Side-chain replacements in a nanobody against ribosomal protein uL14

The starting design was a 119-residue nanobody (VHH) that could not be placed with confidence anywhere on its target, uL14, a protein of the bacterial large ribosomal subunit. All structures and binding effects described here were predicted by computation, and none was measured.

Target sequence: MLKTESIVVVADNTGVKKAKIIRILKSSMARTATIADRVVVAVQEVASTSTIKKGEVSQAMIVRTRKEIARKDGTYVRFGDNAVILMSKDAKGEIKPIGKRIFGPVAKELRDLGYRNITNMAEEVV

Starting nanobody: QVQLQESGGGLVQAGGSLRLSCAASGYISGILSTGWYRQAPGKEREFVAAISIDGTTNYADSVKGRFTISRDNAKNTVYLQMNSLKPEDTAVYYCAANALLGYELERYWGQGTQVTVSS

Predicted structure:
């Protein structure tokens, strides 16, 4: 589970490496976020080739958590990091990934919730 | 909606200082970050500095150590203190705020203020 001030890896190919969660977009009472939740992040670290700059703010979606996720079959899954992908509003008003590729795995819960546009960008779905 | 009003621009000698202000009004409770961008003639608008709701500041490399961003919450105003100004800092400076309206993150811009640094 992630909270505001958590530092996360950015797992897409936008050139952003790390970001800090500054708002959770779940509900006005939510204090924690997990897989598939949307957050607002402040960009902390970027590659030299990134078009997104340090200090910029972006929407993001959580795709991996270190905290284990209980599955319906009684198993648990957890990831080696806490990771997000950056999201933005397109011309039609829909929130979509900014990048085109996701490095590393994404949680199966994203597929279960219908985010095929996101799981299709990933190397694997776990 | 958020309205932003910049002030404090003008003409200054190289090596001088200016302080820009960005006053916010309207739906200010949704603002998550406020920052400064600048645009010189014939160039793309570029990031200068930003301050997030949690107080975290970030600066473009070209202004680090010379510019300081700060916020006065009582006045809903963000300041950019610009020291050791160079002719290369000449540009129109725009204030921008990222505000959350419901679950939508929107960016709002001011109209800009001219900063001119003479050699």
């Amino acid at each position: 589970m992630l909270k505001t001030e958590s530092i996360v890896v950015v797992a897409d190919n936008t050139g952003v490496k790390k970001a800090k969660i500054i708002r959770i977009l779940k509900s006005s009472m939510a204090r924690t976020a997990t897989i598939a939740d949307r957050v607002v992040v402040a960009v902390q670290e970027v590659a030299s080739t990134s078009t997104i700059k340090k200090g910029e703010v972006s929407q993001a979606m959580i795709v991996r958590t270190r905290k284990e996720i209980a599955r319906k079959d009684g198993t648990y899954v957890r990831f080696g990091d806490n990771a997000v992908i950056l999201m933005s509003k397109d011309a039609k008003g829909e929130i979509k990934p900014i990048g085109k590729r996701i490095f590393g795995p994404v949680a199966k819960e994203l597929r279960d919730l219908g985010y095929r546009n996101i799981t299709n960008m990933a190397e694997e779905v776990v | 909606q958020v309205q932003l009003q910049e002030s404090g621009g003008g003409l200054v000698q190289a090596g001088g200082s200016l302080r820009l202000s960005c006053a916010a009004s309207g739906y200010i409770s949704g603002i998550l970050s406020t920052g400064w961008y600048r645009q010189a003639p014939g160039k793309e608008r570029e990031f200068v500095a930003a301050i997030s709701i949690d107080g975290t500041t970030n600066y473009a490399d070209s202004v680090k150590g010379r510019f300081t961003i700060s916020r006065d919450n009582a006045k809903n105003t963000v300041y950019l203190q610009m020291n050791s100004l160079k002719p290369e800092d000449t540009a129109v400076y725009y204030c921008a705020a990222n505000a959350l309206l419901g679950y939508e993150l929107e960016r709002y811009w001011g109209q800009g203020t001219q900063v001119t640094v003479s050699s």

Residues are numbered sequentially along each chain, so nanobody positions do not follow an antibody numbering scheme. Each variant was made from the best design up to that point, called the parent, and was compared with it. Every replacement was in the binder.

1. Leu100→Phe, in CDR3, was predicted to be deleterious. It kept the position hydrophobic but exchanged a branched aliphatic side chain for a larger, flat ring. Neither the parent nor the variant had a reliable placement, so there were no contacts to explain the result. Leu100 was kept.

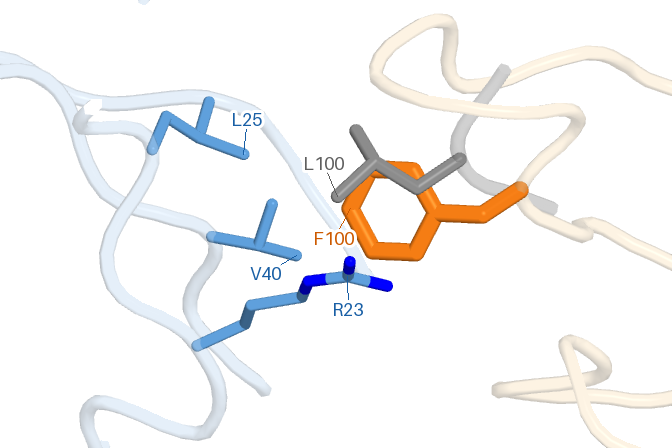
Leu100→Phe is shown with the old side chain in gray, the new one in orange, and target residues Arg23, Leu25 and Val40 in blue. In every panel, a dashed line is a polar contact in that particular model; some don't hold up in repeat predictions, and the text doesn't count them.

2. Asn58→Asp in CDR2 and Leu100→Ile in CDR3 were together predicted to be deleterious. The first added a negative charge with little change in shape, and the second moved a side-chain branch closer to the backbone. The binding geometry remained uncertain, and the loss could not be assigned to either replacement. Both were dropped.

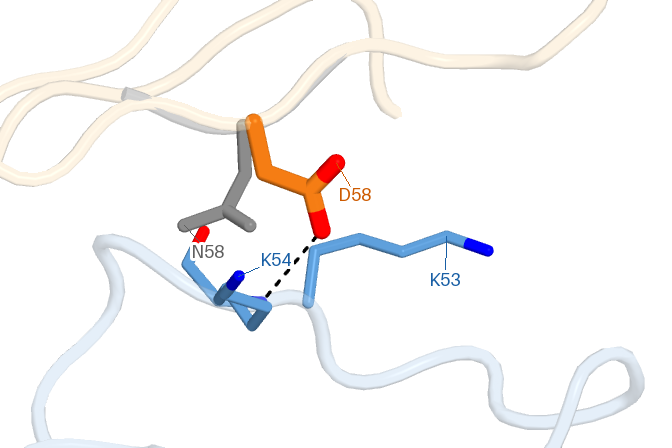
Asn58→Asp is shown near target Lys53 and Lys54, with the old binder superimposed on the new pose.

3. For Ser33→Asn in CDR1, the predicted effect was neutral. Unlike the parent, this variant had a defined pose, in which Asn33 hydrogen-bonded to the backbone of target Gly55 and rested against target Val57. An amide suits an exposed backbone, but these plausible contacts brought no overall advantage, and Ser33 stayed.

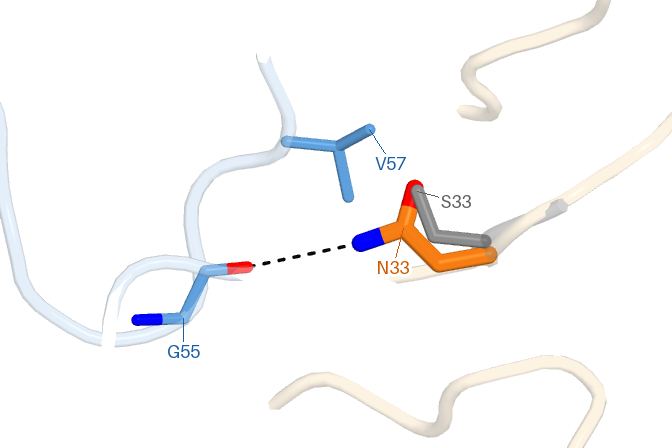
Ser33→Asn is shown beside target Gly55 and Val57.

4. Asn58→Arg, in CDR2, was predicted to be deleterious, and the parent was retained. No dependable pose was available to show why. Since both a negative and a positive side chain had now appeared here in poorer variants, a simple charge preference looked doubtful, although the aspartate had not been tested alone.

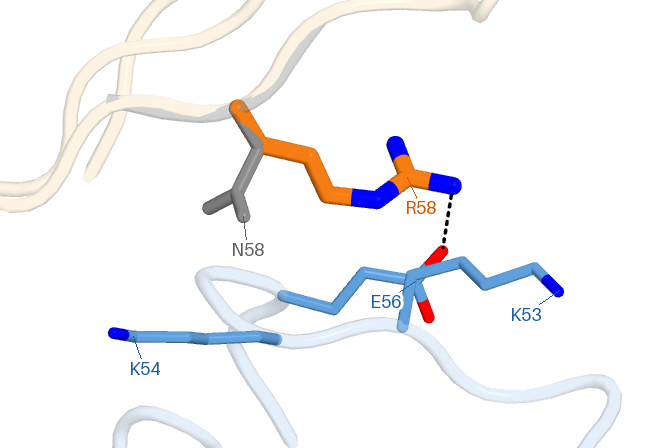
Asn58→Arg is shown with target Lys53, Lys54 and Glu56, the old binder overlaid on the new pose.

5. Elsewhere in CDR2, Asp54→Tyr was predicted to be deleterious. Trading a small acid for a large aromatic side chain left the nanobody's position unresolved, so the structural cause was unknown. The starting design remained the parent.

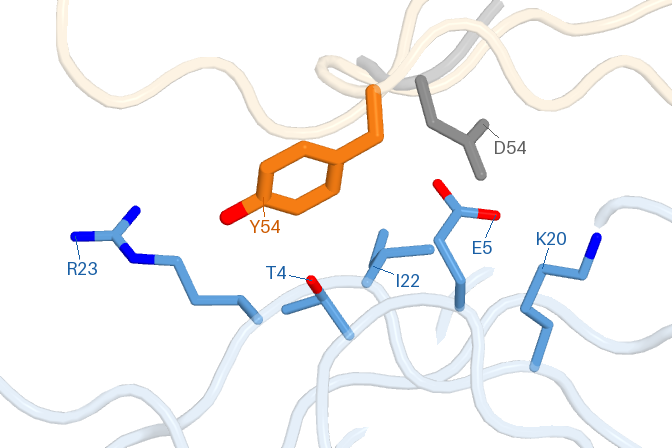
Asp54→Tyr is shown among target Thr4, Glu5, Lys20, Ile22 and Arg23.

6. The CDR3 replacement Tyr103→Thr was predicted to be neutral and was not carried forward. Threonine retained a hydroxyl group while giving up the ring. Because neither design was docked convincingly, this said little about what the tyrosine might contribute in a well-formed interface.

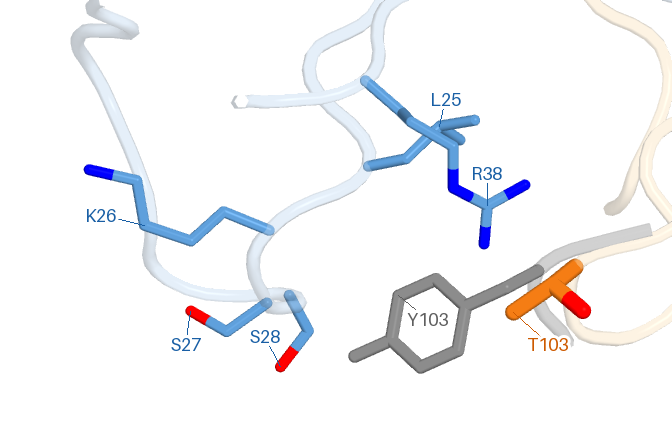
Tyr103→Thr is shown with target Leu25, Lys26, Ser27, Ser28 and Arg38.

7. Asp54→Leu in CDR2, combined with Glu104→Asp in CDR3, was predicted to be beneficial. Where the parent had no settled position, this variant set Leu54 against target Glu5 and Ile22, and Asp104 formed a salt bridge with target Lys89. Leucine was plausibly a better partner than an acid for the hydrophobic strand residue Ile22, and it may have relieved repulsion from Glu5. At binder position 104, the same charge now sat on a shorter side chain. Neither replacement was isolated, so the credit belonged to the pair, and this variant became the parent.

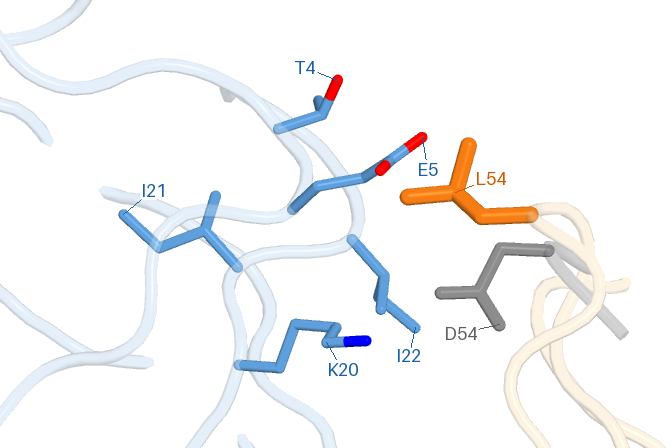
Asp54→Leu is shown with target Thr4, Glu5, Lys20, Ile21 and Ile22.

8. Two CDR3 replacements, Asn98→Glu and Arg107→Asn, were jointly predicted to be strongly deleterious. In the parent, Asn98 lay against target Val57 and Arg107 just grazed target Glu56, whereas the variant could no longer be placed reliably. Adding an acid and removing a base made the loop more negative near that glutamate, which may have been unfavorable, but this variant could not separate the two effects. Neither was kept.

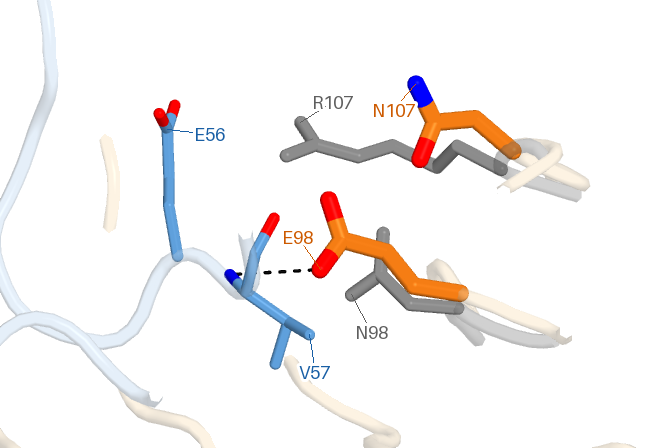
Asn98→Glu and Arg107→Asn are shown near target Glu56 and Val57.

9. Leu32→Ile in CDR1 with Thr56→Trp in CDR2 was predicted to be strongly deleterious. Leu32 had packed against target Arg23 and Val40, while Thr56 had both touched and hydrogen-bonded to target Lys20. The variant lacked a trustworthy pose and was discarded. Altered branching at position 32 could have spoiled a close fit, as could a bulky indole in place of the small threonine, and either or both might have been responsible.

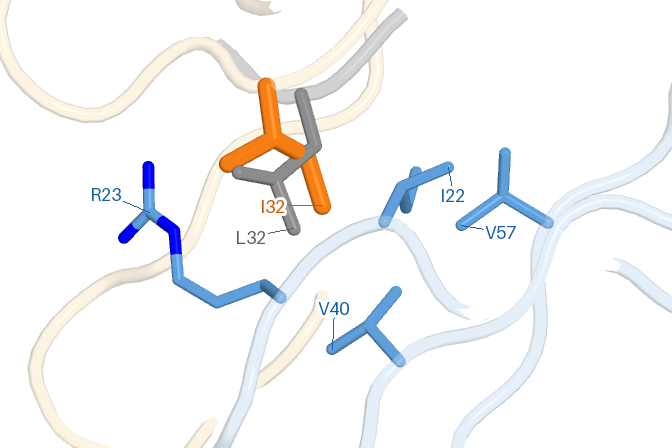
Leu32→Ile is shown with target Ile22, Arg23, Val40 and Val57.

10. The prediction for Leu54→Phe in CDR2 was deleterious. Phenylalanine preserved the leucine's contacts with target Glu5 and Ile22 and also reached target Thr4, so lost contacts did not explain the outcome. The rigid ring may simply have fitted this surface less well despite touching more of it. Leu54 stayed.

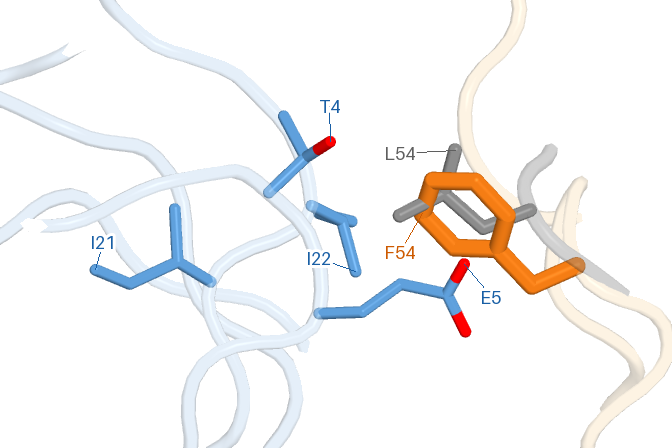
Leu54→Phe is shown alongside target Thr4, Glu5, Ile21 and Ile22.

11. Made on its own, Arg107→Asn in CDR3 was predicted to be strongly deleterious. The arginine had made only marginal contact with target Glu56, yet without it the pose became uncertain. Attraction between opposite charges extends beyond direct contact, which may be why a short, neutral amide could not substitute. This replacement could have accounted for the loss in variant 8, leaving the effect of Glu98 unknown. The parent kept Arg107.

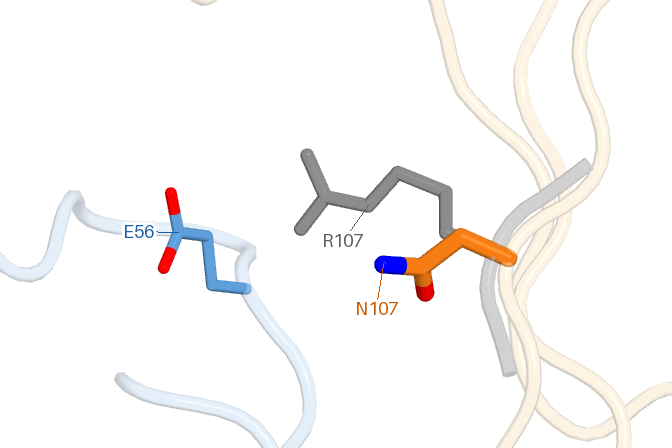
Arg107→Asn is shown next to target Glu56.

12. Ser52→Trp, in CDR2, was predicted to be strongly deleterious and was rejected. The small serine had sat against target Ile22, and with tryptophan no convincing arrangement emerged. A reasonable inference was that the space between CDR2 and this target strand could not accommodate so large a side chain.

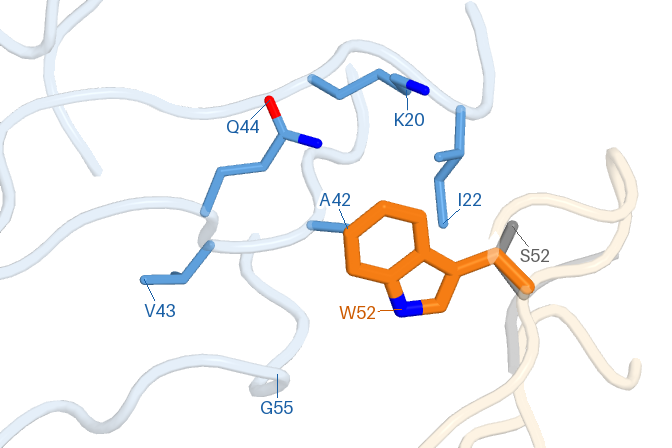
Ser52→Trp is shown with target Lys20, Ile22, Ala42, Val43, Gln44 and Gly55.

13. In CDR3, Leu105→Val was predicted to be strongly deleterious. Leu105 had lain along the target strand at Val57 and Ser58, and the valine variant had no secure placement. Valine is also hydrophobic, but it is shorter and branches nearer the backbone, so reach and shape probably mattered here. The leucine was retained.

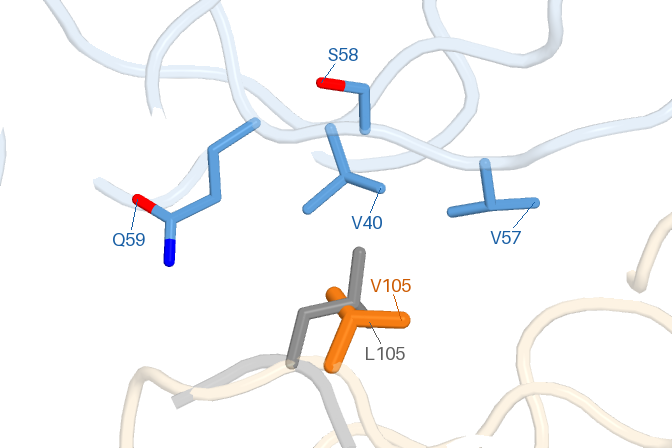
Leu105→Val is shown near target Val40, Val57, Ser58 and Gln59.

14. Ser52→Asn, in CDR2, was predicted to be beneficial. Asparagine contacted target Ile22 as serine had, and the differences appeared elsewhere. Binder Glu106 gained a salt bridge with target Lys89, binder Phe47 lost its packing against target Lys54 and Gly55, and binder Thr56 lost its hydrogen bond to target Lys20. A modest increase in size, well short of tryptophan, may have nudged the nanobody into a better overall seating. This variant became the parent.

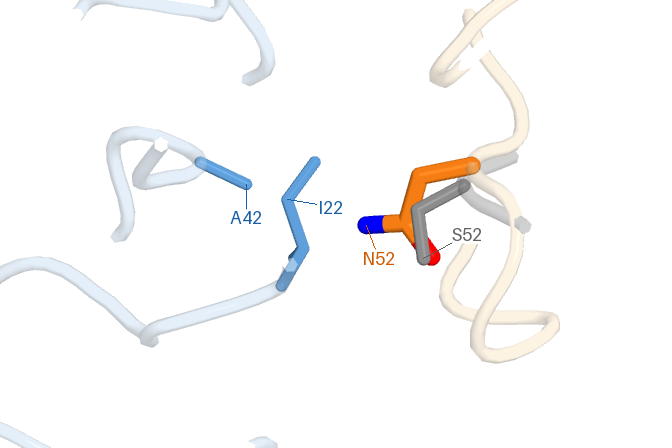
Ser52→Asn is shown beside target Ile22 and Ala42.

15. The combination of Leu32→Ile in CDR1 and Leu54→Gln in CDR2 was predicted to be strongly deleterious. In the parent, Leu32 met target Arg23 and Val40, and Leu54 met target Glu5, Lys20 and Ile22. Reshaping one leucine and making the other polar left the pose undetermined, and both replacements were dropped. Ile32 had now featured in two large losses, which made it suspect, but each time it had a companion that could have done the damage.

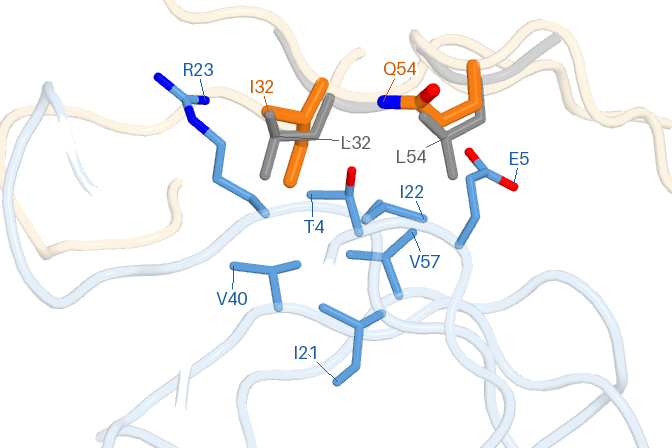
Leu32→Ile and Leu54→Gln are shown with target residues including Glu5, Ile22, Arg23, Val40 and Val57.

16. Leu54→Trp, alone in CDR2, was predicted to be strongly deleterious. The leucine's packing against target Glu5, Lys20 and Ile22 gave way to a complex with no reliable geometry. Taken with the earlier tyrosine and phenylalanine results, this suggested that the site suited a medium-sized aliphatic side chain better than an aromatic one. The parent was unchanged.

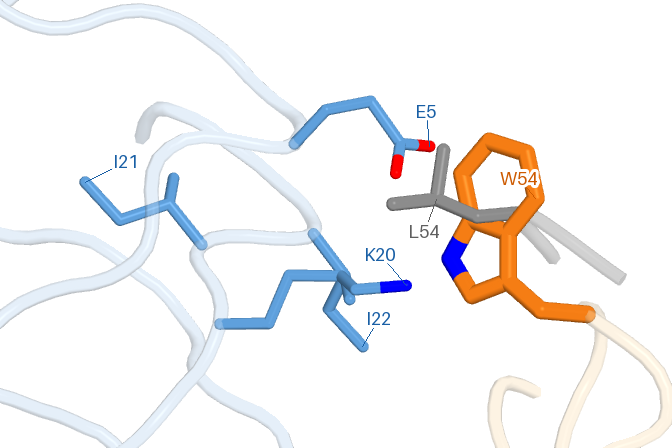
Leu54→Trp is shown among target Glu5, Lys20, Ile21 and Ile22.

17. Pairing Leu54→Met in CDR2 with Tyr103→His in CDR3 was predicted to be deleterious. Met54 still touched target Glu5 but no longer Lys20 or Ile22. Tyr103 had rested on target Leu25 and hydrogen-bonded to the backbone of target Lys26. Histidine exchanged those loop contacts for a hydrogen bond to target Arg38, while its own backbone kept the bond to target Gln59. Binder Asn58 also lost contact with target Lys54. Reduced hydrophobic packing was a plausible cause at either replaced position, and neither replacement was adopted.

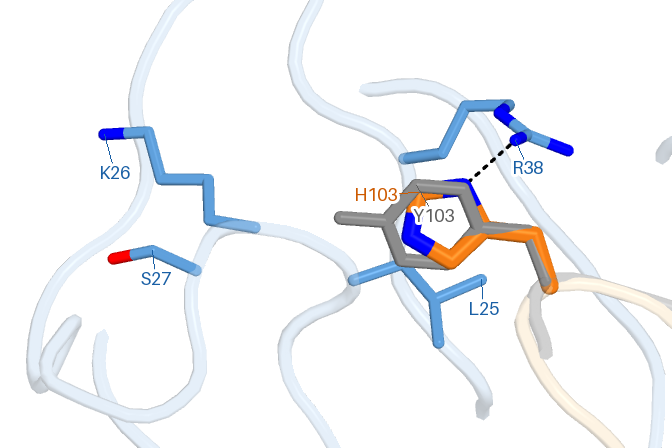
Tyr103→His is shown with target Leu25, Lys26, Ser27 and Arg38.

18. Asn58→Gly, in CDR2, was predicted to be strongly beneficial. Asparagine had leaned on target Lys54 and Gly55, whereas glycine made a backbone-to-backbone hydrogen bond with target Lys54. Binder Leu32 gained contact with target Val57, and framework residues Tyr37 and Phe47 engaged target Glu56 through a hydrogen bond and packing, respectively. Binder Lys64 also no longer sat close to the like-charged target Lys54. Having no side chain probably let the two backbones approach, which aspartate and arginine would not have helped. The glycine was kept.

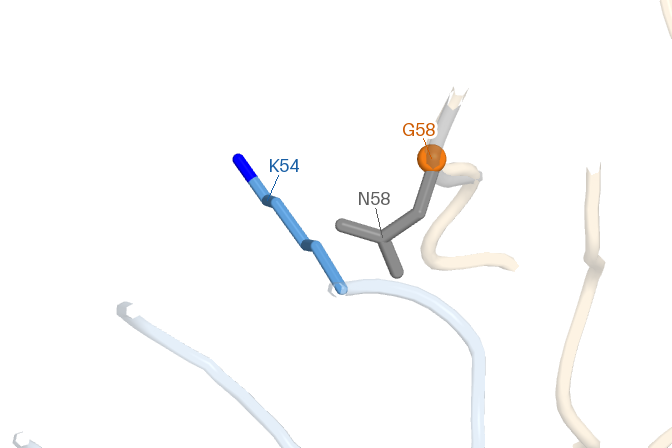
Asn58→Gly is shown at target Lys54, with the old binder superimposed on the new pose.

Variant 18 was the best design overall and was predicted to be far better than the start. It carried Ser52→Asn, Asp54→Leu, Asn58→Gly and Glu104→Asp, and its interface was modelled with confidence.

Final nanobody: QVQLQESGGGLVQAGGSLRLSCAASGYISGILSTGWYRQAPGKEREFVAAINILGTTGYADSVKGRFTISRDNAKNTVYLQMNSLKPEDTAVYYCAANALLGYDLERYWGQGTQVTVSS

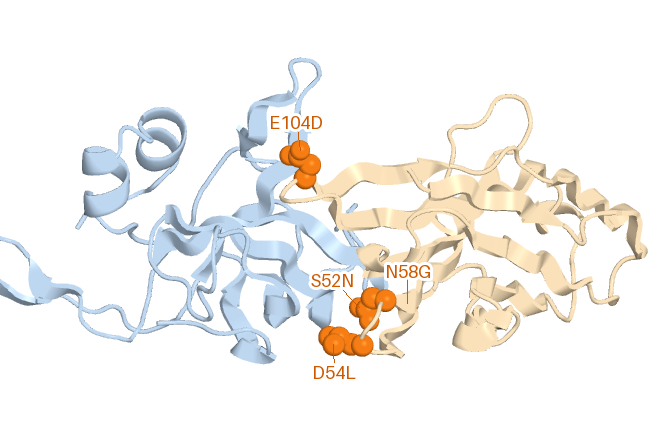
The whole final complex is shown with the target in pale blue, the binder in pale orange, and the side chains that differ from the start as orange spheres.

For this target, the predictions favored covering the hydrophobic strand residues Ile22, Val40 and Val57 with medium-sized aliphatic side chains. In the final model, binder Leu32 spanned that patch, Ile53 and Leu54 met target Ile22, and Leu105 ran along target Val57 to Gln59, with binder Ser33 and Asn98 also against Val57. Toward the neighboring loop, binder Leu100 contacted target Arg23 and Leu25, while Tyr103 covered target Leu25 to Ser27 and hydrogen-bonded to the Lys26 backbone. The need for that tyrosine was less certain, since its only isolated replacement was neutral in the starting design.

Around target Lys54 and Gly55, the predictions favored a compact CDR2, with glycine at binder position 58 for a backbone hydrogen bond and asparagine at 52. They also favored complementary partners for two target charges. Glu56 took a salt bridge from binder Arg107, supported by Tyr37 and Phe47, and Lys89 paired with a CDR3 acid, Asp104 at first and Glu106 in the final model.

The clearest things to avoid, according to the predictions, were aromatic rings at binder position 54, tryptophan at 52, arginine at 58, phenylalanine at 100, shortening Leu105 and neutralizing Arg107. Isoleucine at 32 deserved caution as well, though it was never tested alone. Added bulk generally fared poorly, and the favored side chains were those that matched the local shape and charge while leaving room for the backbones to meet.